# Mutating a minibinder against ribosomal protein L7ae

The binder covered a largely nonpolar helical surface on 50S ribosomal protein L7ae from Synergistales, along with a tryptophan on a neighboring strand and an arginine in a loop.

Target sequence: MPLNELASRDRITGCNSVLRMLRAGKVSKIFLSREADPLVLAEIIKEAQKNAIPIEWTEKSLQLGRACAISRKTAAAGLLKK

Starting minibinder, 86 residues: SNVSYSDKEFTALVLAMYEVVSLLRKKKYGEIEGVLSDLGSKMSAKKMKAAVREMMAAALKNGISRKTVEKEVKRAGEKVLAKMPN

Structure prediction before any mutation:
Amino acid sequence: MPLNELASRDRITGCNSVLRMLRAGKVSKIFLSREADPLVLAEIIKEAQKNAIPIEWTEKSLQLGRACAISRKTAAAGLLKK
Amino acid sequence: SNVSYSDKEFTALVLAMYEVVSLLRKKKYGEIEGVLSDLGSKMSAKKMKAAVREMMAAALKNGISRKTVEKEVKRAGEKVLAKMPN
Repeated sequence: MPLNELASRDRITGCNSVLRMLRAGKVSKIFLSREADPLVLAEIIKEAQKNAIPIEWTEKSLQLGRACAISRKTAAAGLLKK
Repeated sequence: SNVSYSDKEFTALVLAMYEVVSLLRKKKYGEIEGVLSDLGSKMSAKKMKAAVREMMAAALKNGISRKTVEKEVKRAGEKVLAKMPN
């Protein structure tokens, strides 16, 4: 199950945190929700592509939130580099 | 609604949405057809038709008037779709 990677203690959640860590070069993979506002996600996508960071899309924001052990929807998550 | 985009197609759609809304805000309407043409080269005509509708919805959500969206996005999308195979 691809979202199992987010059970890691080295995960981050939320669009602001993901973008900040992408810009810092600390992210190895990101996960984005197709339910989120595409214009919120565009800068994250551009930054990920600039650094060749893989992007995995999920259909539901609640599914992504649950994978991050959050009881709420989330639009973005990431895995920090080791 | 009945269209299933691949991850690569959906990424391209999101980036095109961002660019089109940016162009609309800057009133650079002539550049919109090119962005849509590039997007259309990455998917089928059926998917592109749905993508244009999603693009229009995103523009409305971001404060672009219905008149401008219809004049500048819908018409450009129709031109691109008319040139696409099947």

The binder's first helix supplied most of the starting interface. Its early turns met target Arg34 and Trp57, while later turns lay against Pro38, Leu39, Ala42, Ile45 and Lys46 on the target's helix. All structures and binding changes described here were computed, and none was confirmed by measurement. Each mutant was made from, and compared with, the best design so far, called the baseline.

## 1. Lysine in place of Leu15

Lysine in place of Leu15, in the binder's first helix, was predicted to destabilize the complex. Leucine had rested against target Ile45 and Lys46. Lysine kept the Ile45 contact and hydrogen-bonded to Gln49, but that bond apparently could not make up for losing a branched, nonpolar side chain.

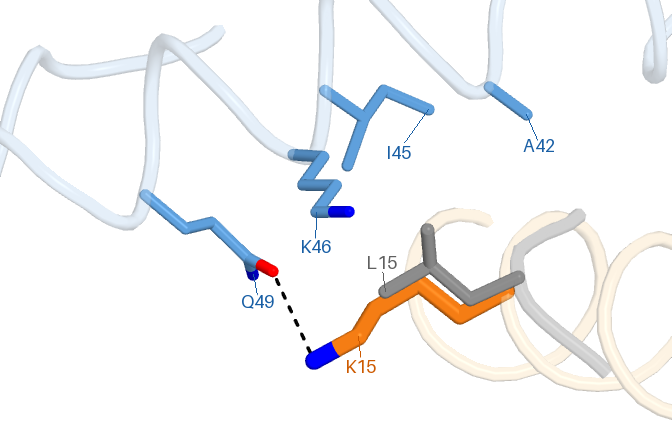
Lysine (orange) in place of binder Leu15 (gray), with target Ala42, Ile45, Lys46 and Gln49 in blue. Only one of the repeated predictions is pictured each time, with dashes for its possible hydrogen bonds; only those that persist from model to model count as bonds in the text.

## 2. Alanine in place of Asp7

Alanine in place of Asp7, early in the first helix, left predicted affinity about the same. Aspartate had formed a salt bridge with target Arg34 and touched Trp57, whereas alanine only grazed both. Salt bridges often gain little over leaving their charges in water, which may explain the tolerance. The baseline kept aspartate.

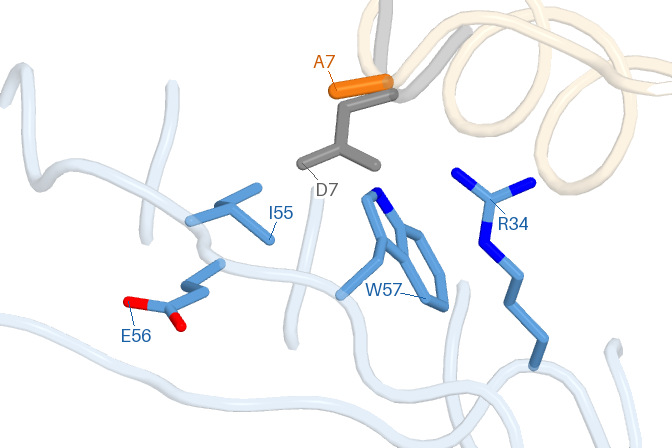
Alanine in place of binder Asp7, with target Arg34, Ile55, Glu56 and Trp57.

## 3. Glutamate in place of Tyr5

Glutamate in place of Tyr5, in the binder's opening loop, was computed to be unfavorable. The backbone of Tyr5 had hydrogen-bonded to target Arg34, but glutamate made no lasting contact. Binder Asp7 also lost its salt bridge, while binder Val3 reached target Pro54. A side chain can influence a backbone bond indirectly, here probably by repositioning the loop.

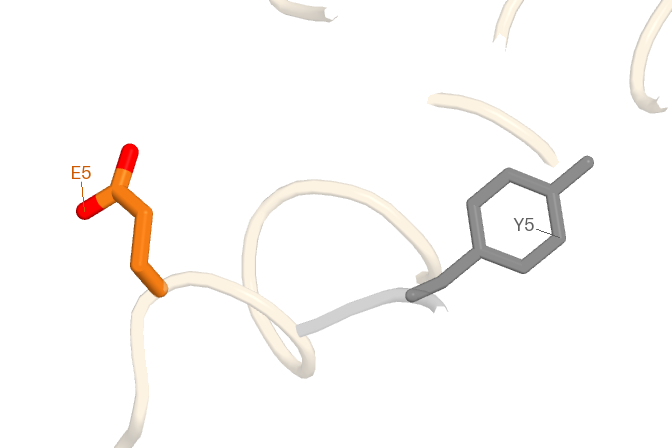
Glutamate in place of binder Tyr5, with the old binder laid onto the new pose and no target residue near enough to draw.

## 4. Glutamate in place of Met17

With glutamate in place of Met17 in the first helix, the mutant ranked level with the baseline and was not kept. Both side chains leaned on target Pro38, suggesting that the carbon stem of glutamate could serve this contact about as well as methionine.

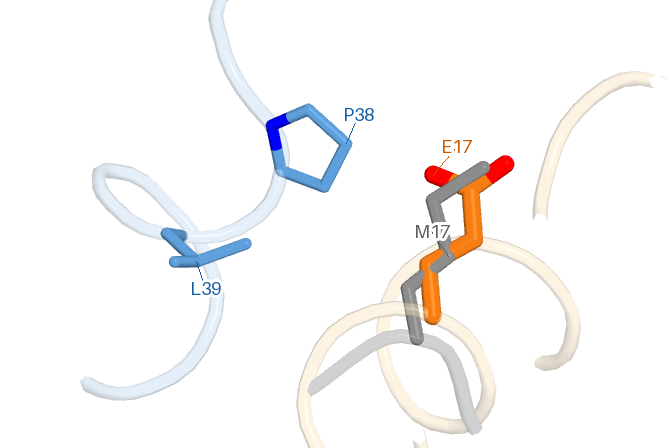
Glutamate in place of binder Met17, with target Pro38 and Leu39.

## 5. Alanine in place of Leu15

Predicted affinity decreased with alanine in place of binder Leu15. Where leucine had covered target Ile45 and Lys46, the methyl group scarcely reached Ile45 and Gln49. Elsewhere the binder gained contacts with Glu56 and Gln49 but lost others with Ala42 and Lys46. Nonpolar character alone seemed insufficient without leucine's reach.

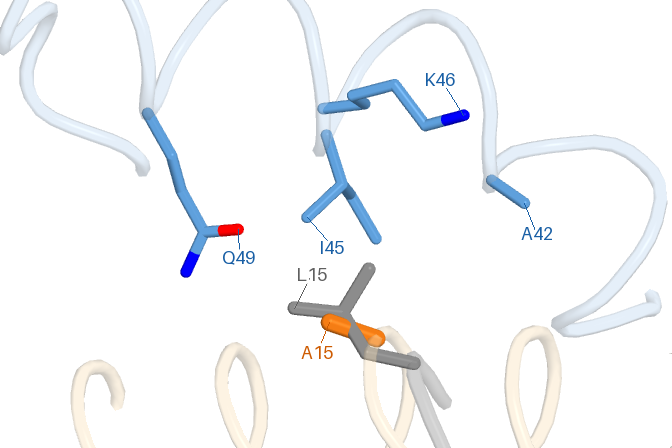
Alanine in place of binder Leu15, with target Ala42, Ile45, Lys46 and Gln49.

## 6. Tyrosine in place of Val14

Tyrosine in place of Val14, in the first helix, was computed to be neutral. Valine had sat among target Pro38, Ala42, Ile45 and Trp57. Tyrosine retained all but Ala42 and hydrogen-bonded to the backbone of Asp37, Pro38 and Leu41, while binder Val21 parted from target Leu39. Gains and losses may have cancelled, and valine stayed.

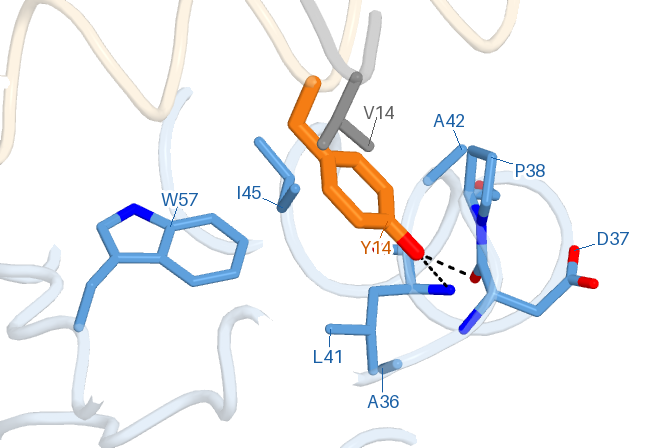
Tyrosine in place of binder Val14, with target residues including Asp37, Pro38, Leu41, Ile45 and Trp57.

## 7. Glycine in place of Lys46

Glycine in place of the binder's own Lys46, in its third helix, made little difference to predicted binding and was not adopted. Neither residue had a lasting contact with the target. Binder Val14 lost touch with target Ala42, as it had in both neutral and unfavorable mutants, so that contact was a poor guide to the outcome.

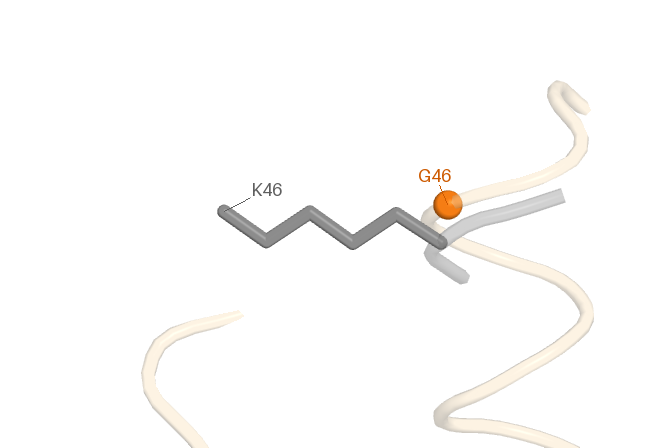
Glycine in place of binder Lys46, with no target residue near enough to draw.

## 8. Alanine in place of Tyr18

Alanine in place of Tyr18, in the first helix, was predicted to stabilize the complex and entered the baseline. Tyrosine had lain across target Leu39, Ala42 and Lys46, whereas alanine just brushed Leu39 and Ala42. Reduced contact does not itself explain the gain, but the bulky ring may have kept the two helices from settling together.

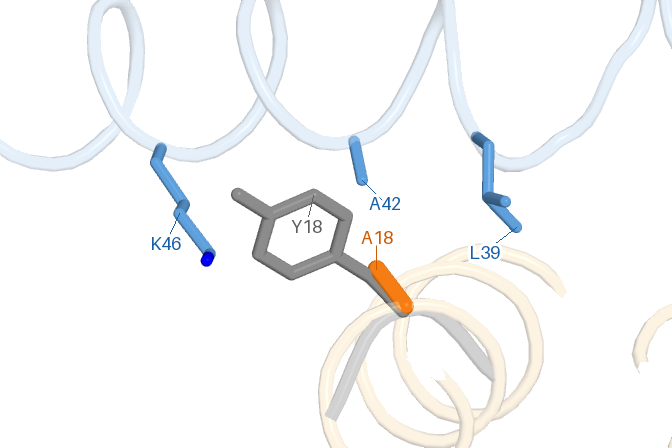
Alanine in place of binder Tyr18, with target Leu39, Ala42 and Lys46.

## 9. Tryptophan in place of Ser6

With tryptophan in place of Ser6 in the opening loop, the mutant ranked far worse than the Ala18 baseline. Serine had lightly touched target Arg34. Tryptophan instead skimmed Ile53 and Ile55, and the backbone bond from binder Tyr5 to target Arg34 disappeared. The large ring probably displaced the loop while gaining little in return.

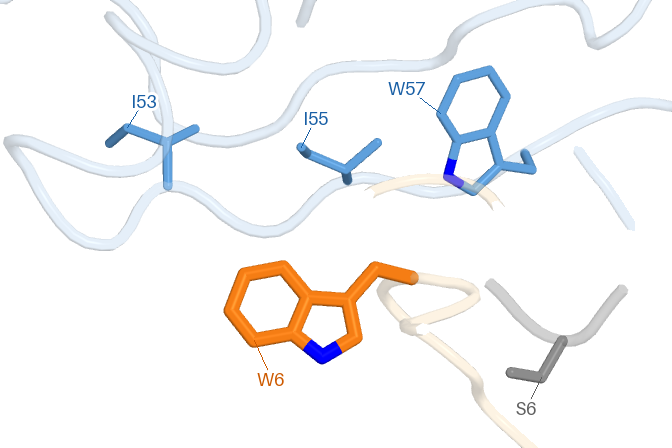
Tryptophan in place of binder Ser6, with the old binder laid onto the new pose beside target Ile53, Ile55 and Trp57.

## 10. Glutamine in place of Phe10

Predicted affinity held steady with glutamine in place of Phe10 in the first helix. Like phenylalanine, glutamine lay against target Arg34 and Trp57, and it added a hydrogen bond to Arg34. That bond may have offset the loss of the aromatic surface. Phenylalanine remained in the baseline.

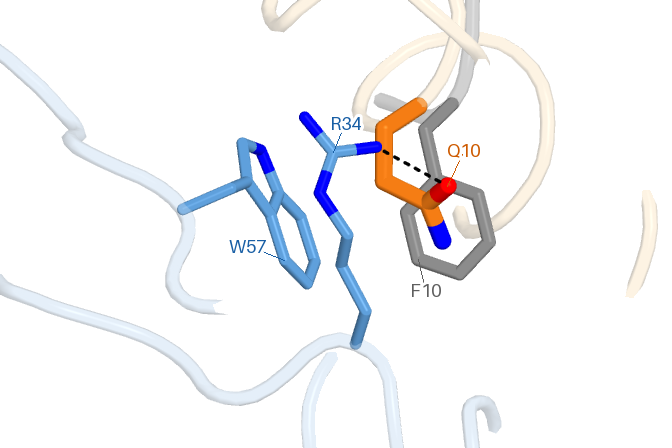
Glutamine in place of binder Phe10, with target Arg34 and Trp57.

## 11. Aspartate in place of Leu15

Aspartate in place of Leu15 made the binder less likely to bind, by the model. In this baseline leucine contacted target Ala42, Ile45 and Lys46, while aspartate made only glancing contact with these and Gln49. Its negative charge found no salt bridge with Lys46. As with lysine and alanine, lost nonpolar packing was the likely cost.

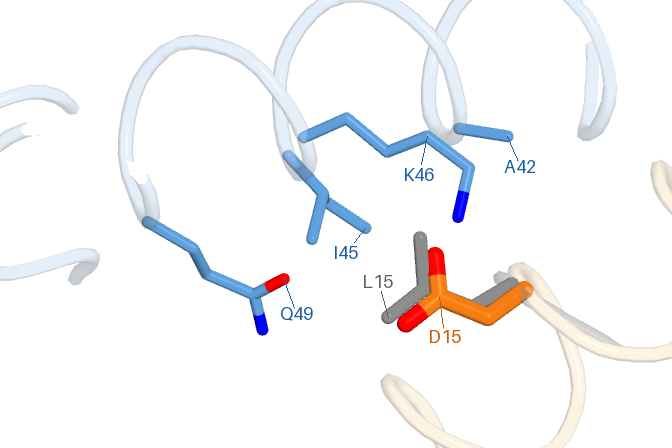
Aspartate in place of binder Leu15, with target Ala42, Ile45, Lys46 and Gln49.

## 12. Histidine in place of Ser4

Histidine in place of Ser4, in the opening loop, was computed to be favorable and joined Ala18 in the baseline. Serine had made no persistent contact, while histidine came just within reach of target Arg34 and Glu59. A larger polar side chain may have suited this charged edge, though such faint contacts left the reason uncertain.

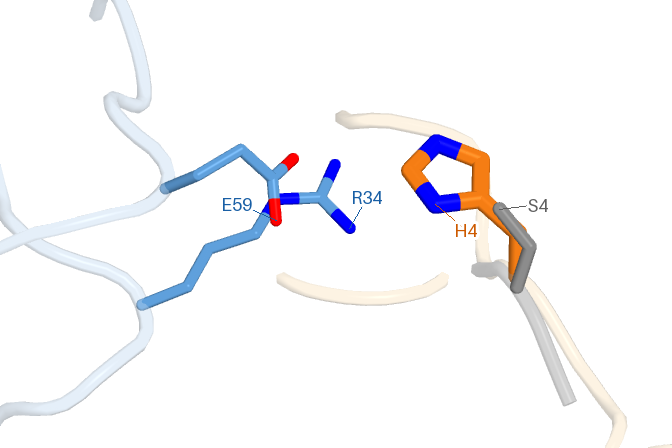
Histidine in place of binder Ser4, with target Arg34 and Glu59.

## 13. Tyrosine in place of His4

Tyrosine in place of the binder's new His4 ranked about the same, so histidine stayed. Light touches gave way to packing against target Arg34 and a hydrogen bond to Glu59. Either polar ring appeared to fit, and the closer contacts brought no predicted advantage.

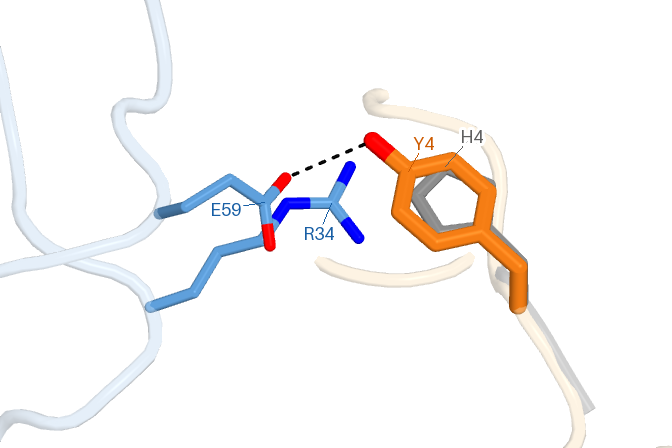
Tyrosine in place of binder His4, with target Arg34 and Glu59.

## 14. Asparagine in place of Lys26

Asparagine in place of Lys26, late in the first helix, was predicted neither to stabilize nor to destabilize the complex. Neither side chain engaged the target steadily, so removing the charge presumably cost the interface little. The baseline was unchanged.

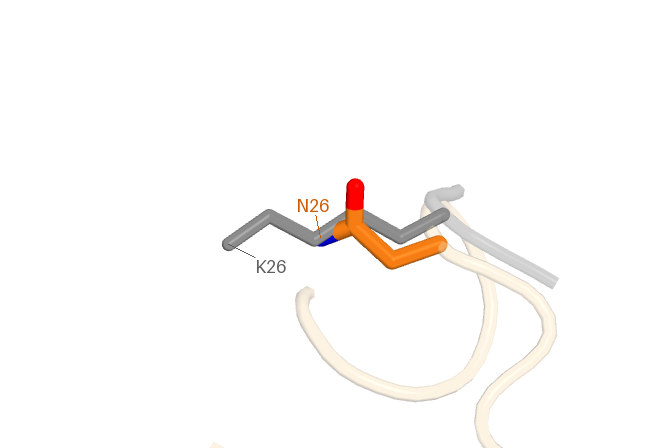
Asparagine in place of binder Lys26, with no target residue near enough to draw.

## 15. Methionine in place of Val21

With methionine in place of Val21 in the first helix, the mutant was about as likely to bind, by the model, and was set aside. Both residues met target Leu39. The longer side chain found no additional partner, and binder Leu15 lost its contact with target Ala42.

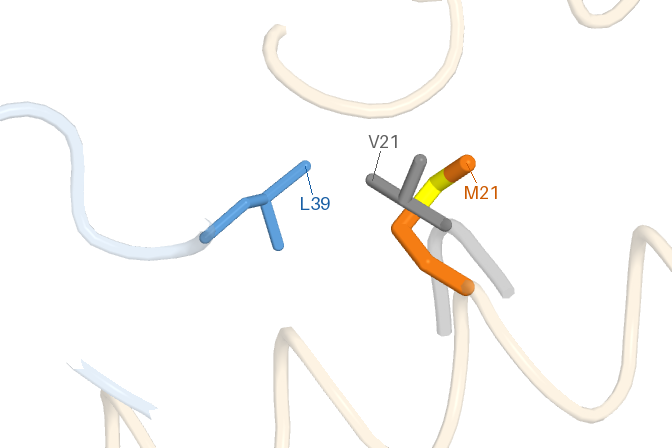
Methionine in place of binder Val21, with target Leu39.

## 16. Isoleucine in place of Thr11

Predicted affinity increased with isoleucine in place of Thr11 in the first helix, and the mutation was carried forward with His4 and Ala18. Threonine had touched target Ile45 and hydrogen-bonded to Trp57. Isoleucine nestled against both, and binder Phe10 gained a contact with target Leu41. Between these hydrophobic residues, added nonpolar surface seemed worth more than the hydrogen bond.

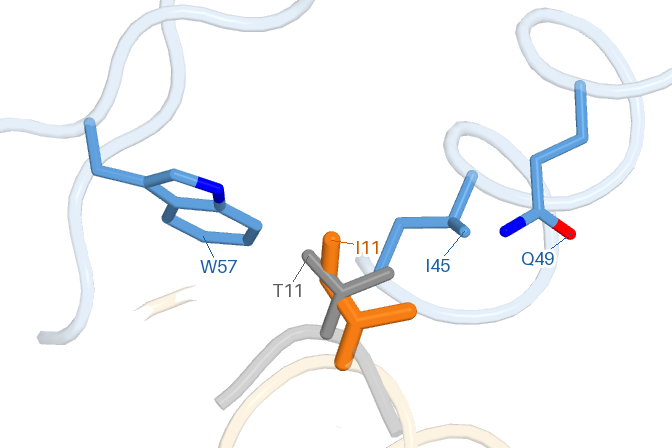
Isoleucine in place of binder Thr11, with target Ile45, Gln49 and Trp57.

## 17. Phenylalanine in place of Tyr5

Phenylalanine in place of binder Tyr5 was computed to be neutral and was not retained. The backbone hydrogen bond to target Arg34 survived removal of the hydroxyl. Together with the glutamate mutant, this suggested that an aromatic ring helped to position the loop.

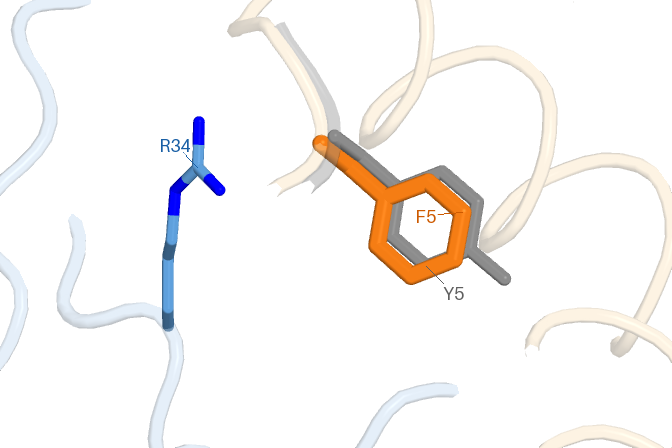
Phenylalanine in place of binder Tyr5, with target Arg34.

## 18. Threonine in place of Ser6

Threonine in place of binder Ser6 left predicted affinity essentially unchanged, and serine stayed. Each made only slight contact with target Arg34. The loop apparently had room for an extra methyl group where it had not accommodated tryptophan.

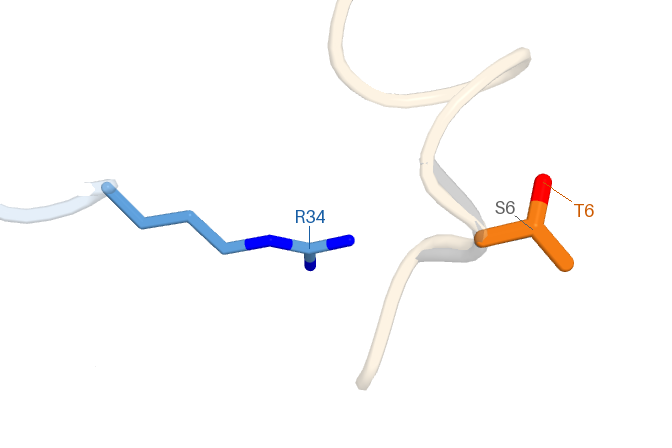
Threonine in place of binder Ser6, with target Arg34.

## 19. Tyrosine in place of Val21

Tyrosine in place of binder Val21 ranked alongside the baseline and did not replace it. The ring rested on target Leu39, as valine and methionine had, suggesting that this contact accepted side chains of quite different sizes.

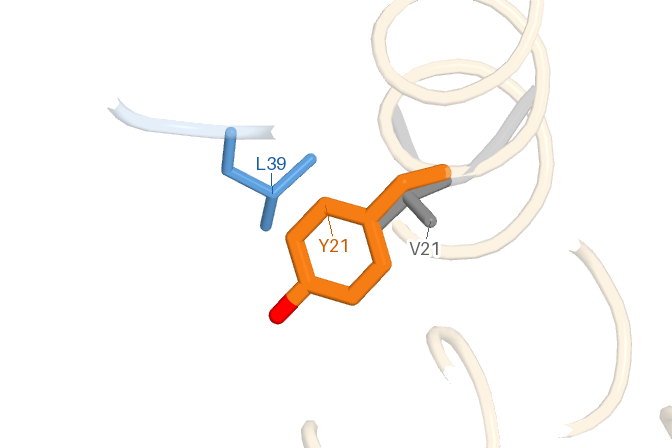
Tyrosine in place of binder Val21, with target Leu39.

## What the predictions favored

The best design carried histidine in place of Ser4, isoleucine in place of Thr11 and alanine in place of Tyr18. It ranked far better than the start, and its interface was predicted with confidence.

Final sequence: SNVHYSDKEFIALVLAMAEVVSLLRKKKYGEIEGVLSDLGSKMSAKKMKAAVREMMAAALKNGISRKTVEKEVKRAGEKVLAKMPN

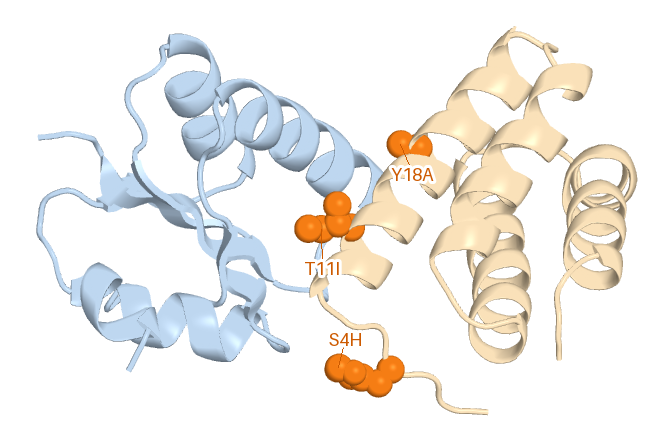
The final complex, with the target in pale blue, the binder in pale orange and the side chains that differ from the start as orange spheres.

The predictions favored a nonpolar face on the binder's first helix, with Phe10, Ile11, Val14 and Leu15 covering the target from its helix across to Trp57. Position 15 appeared to need a substantial hydrophobic side chain, since lysine, alanine and aspartate all ranked below leucine. Isoleucine was preferred to threonine at position 11, and small alanine to bulky tyrosine at position 18.

Near target Arg34, the predictions favored an opening loop that preserved the backbone hydrogen bond from binder position 5. That meant an aromatic residue there and a small one at position 6, with a polar ring at position 4 as a further benefit. Glutamate at position 5 and especially tryptophan at position 6 were the choices to avoid.

Binder positions 7, 10, 14, 17 and 21 contacted the target but tolerated the replacements tried. Extra hydrogen bonds alone did not raise predicted affinity, which seemed to depend more on well-sized nonpolar side chains and an undisturbed loop.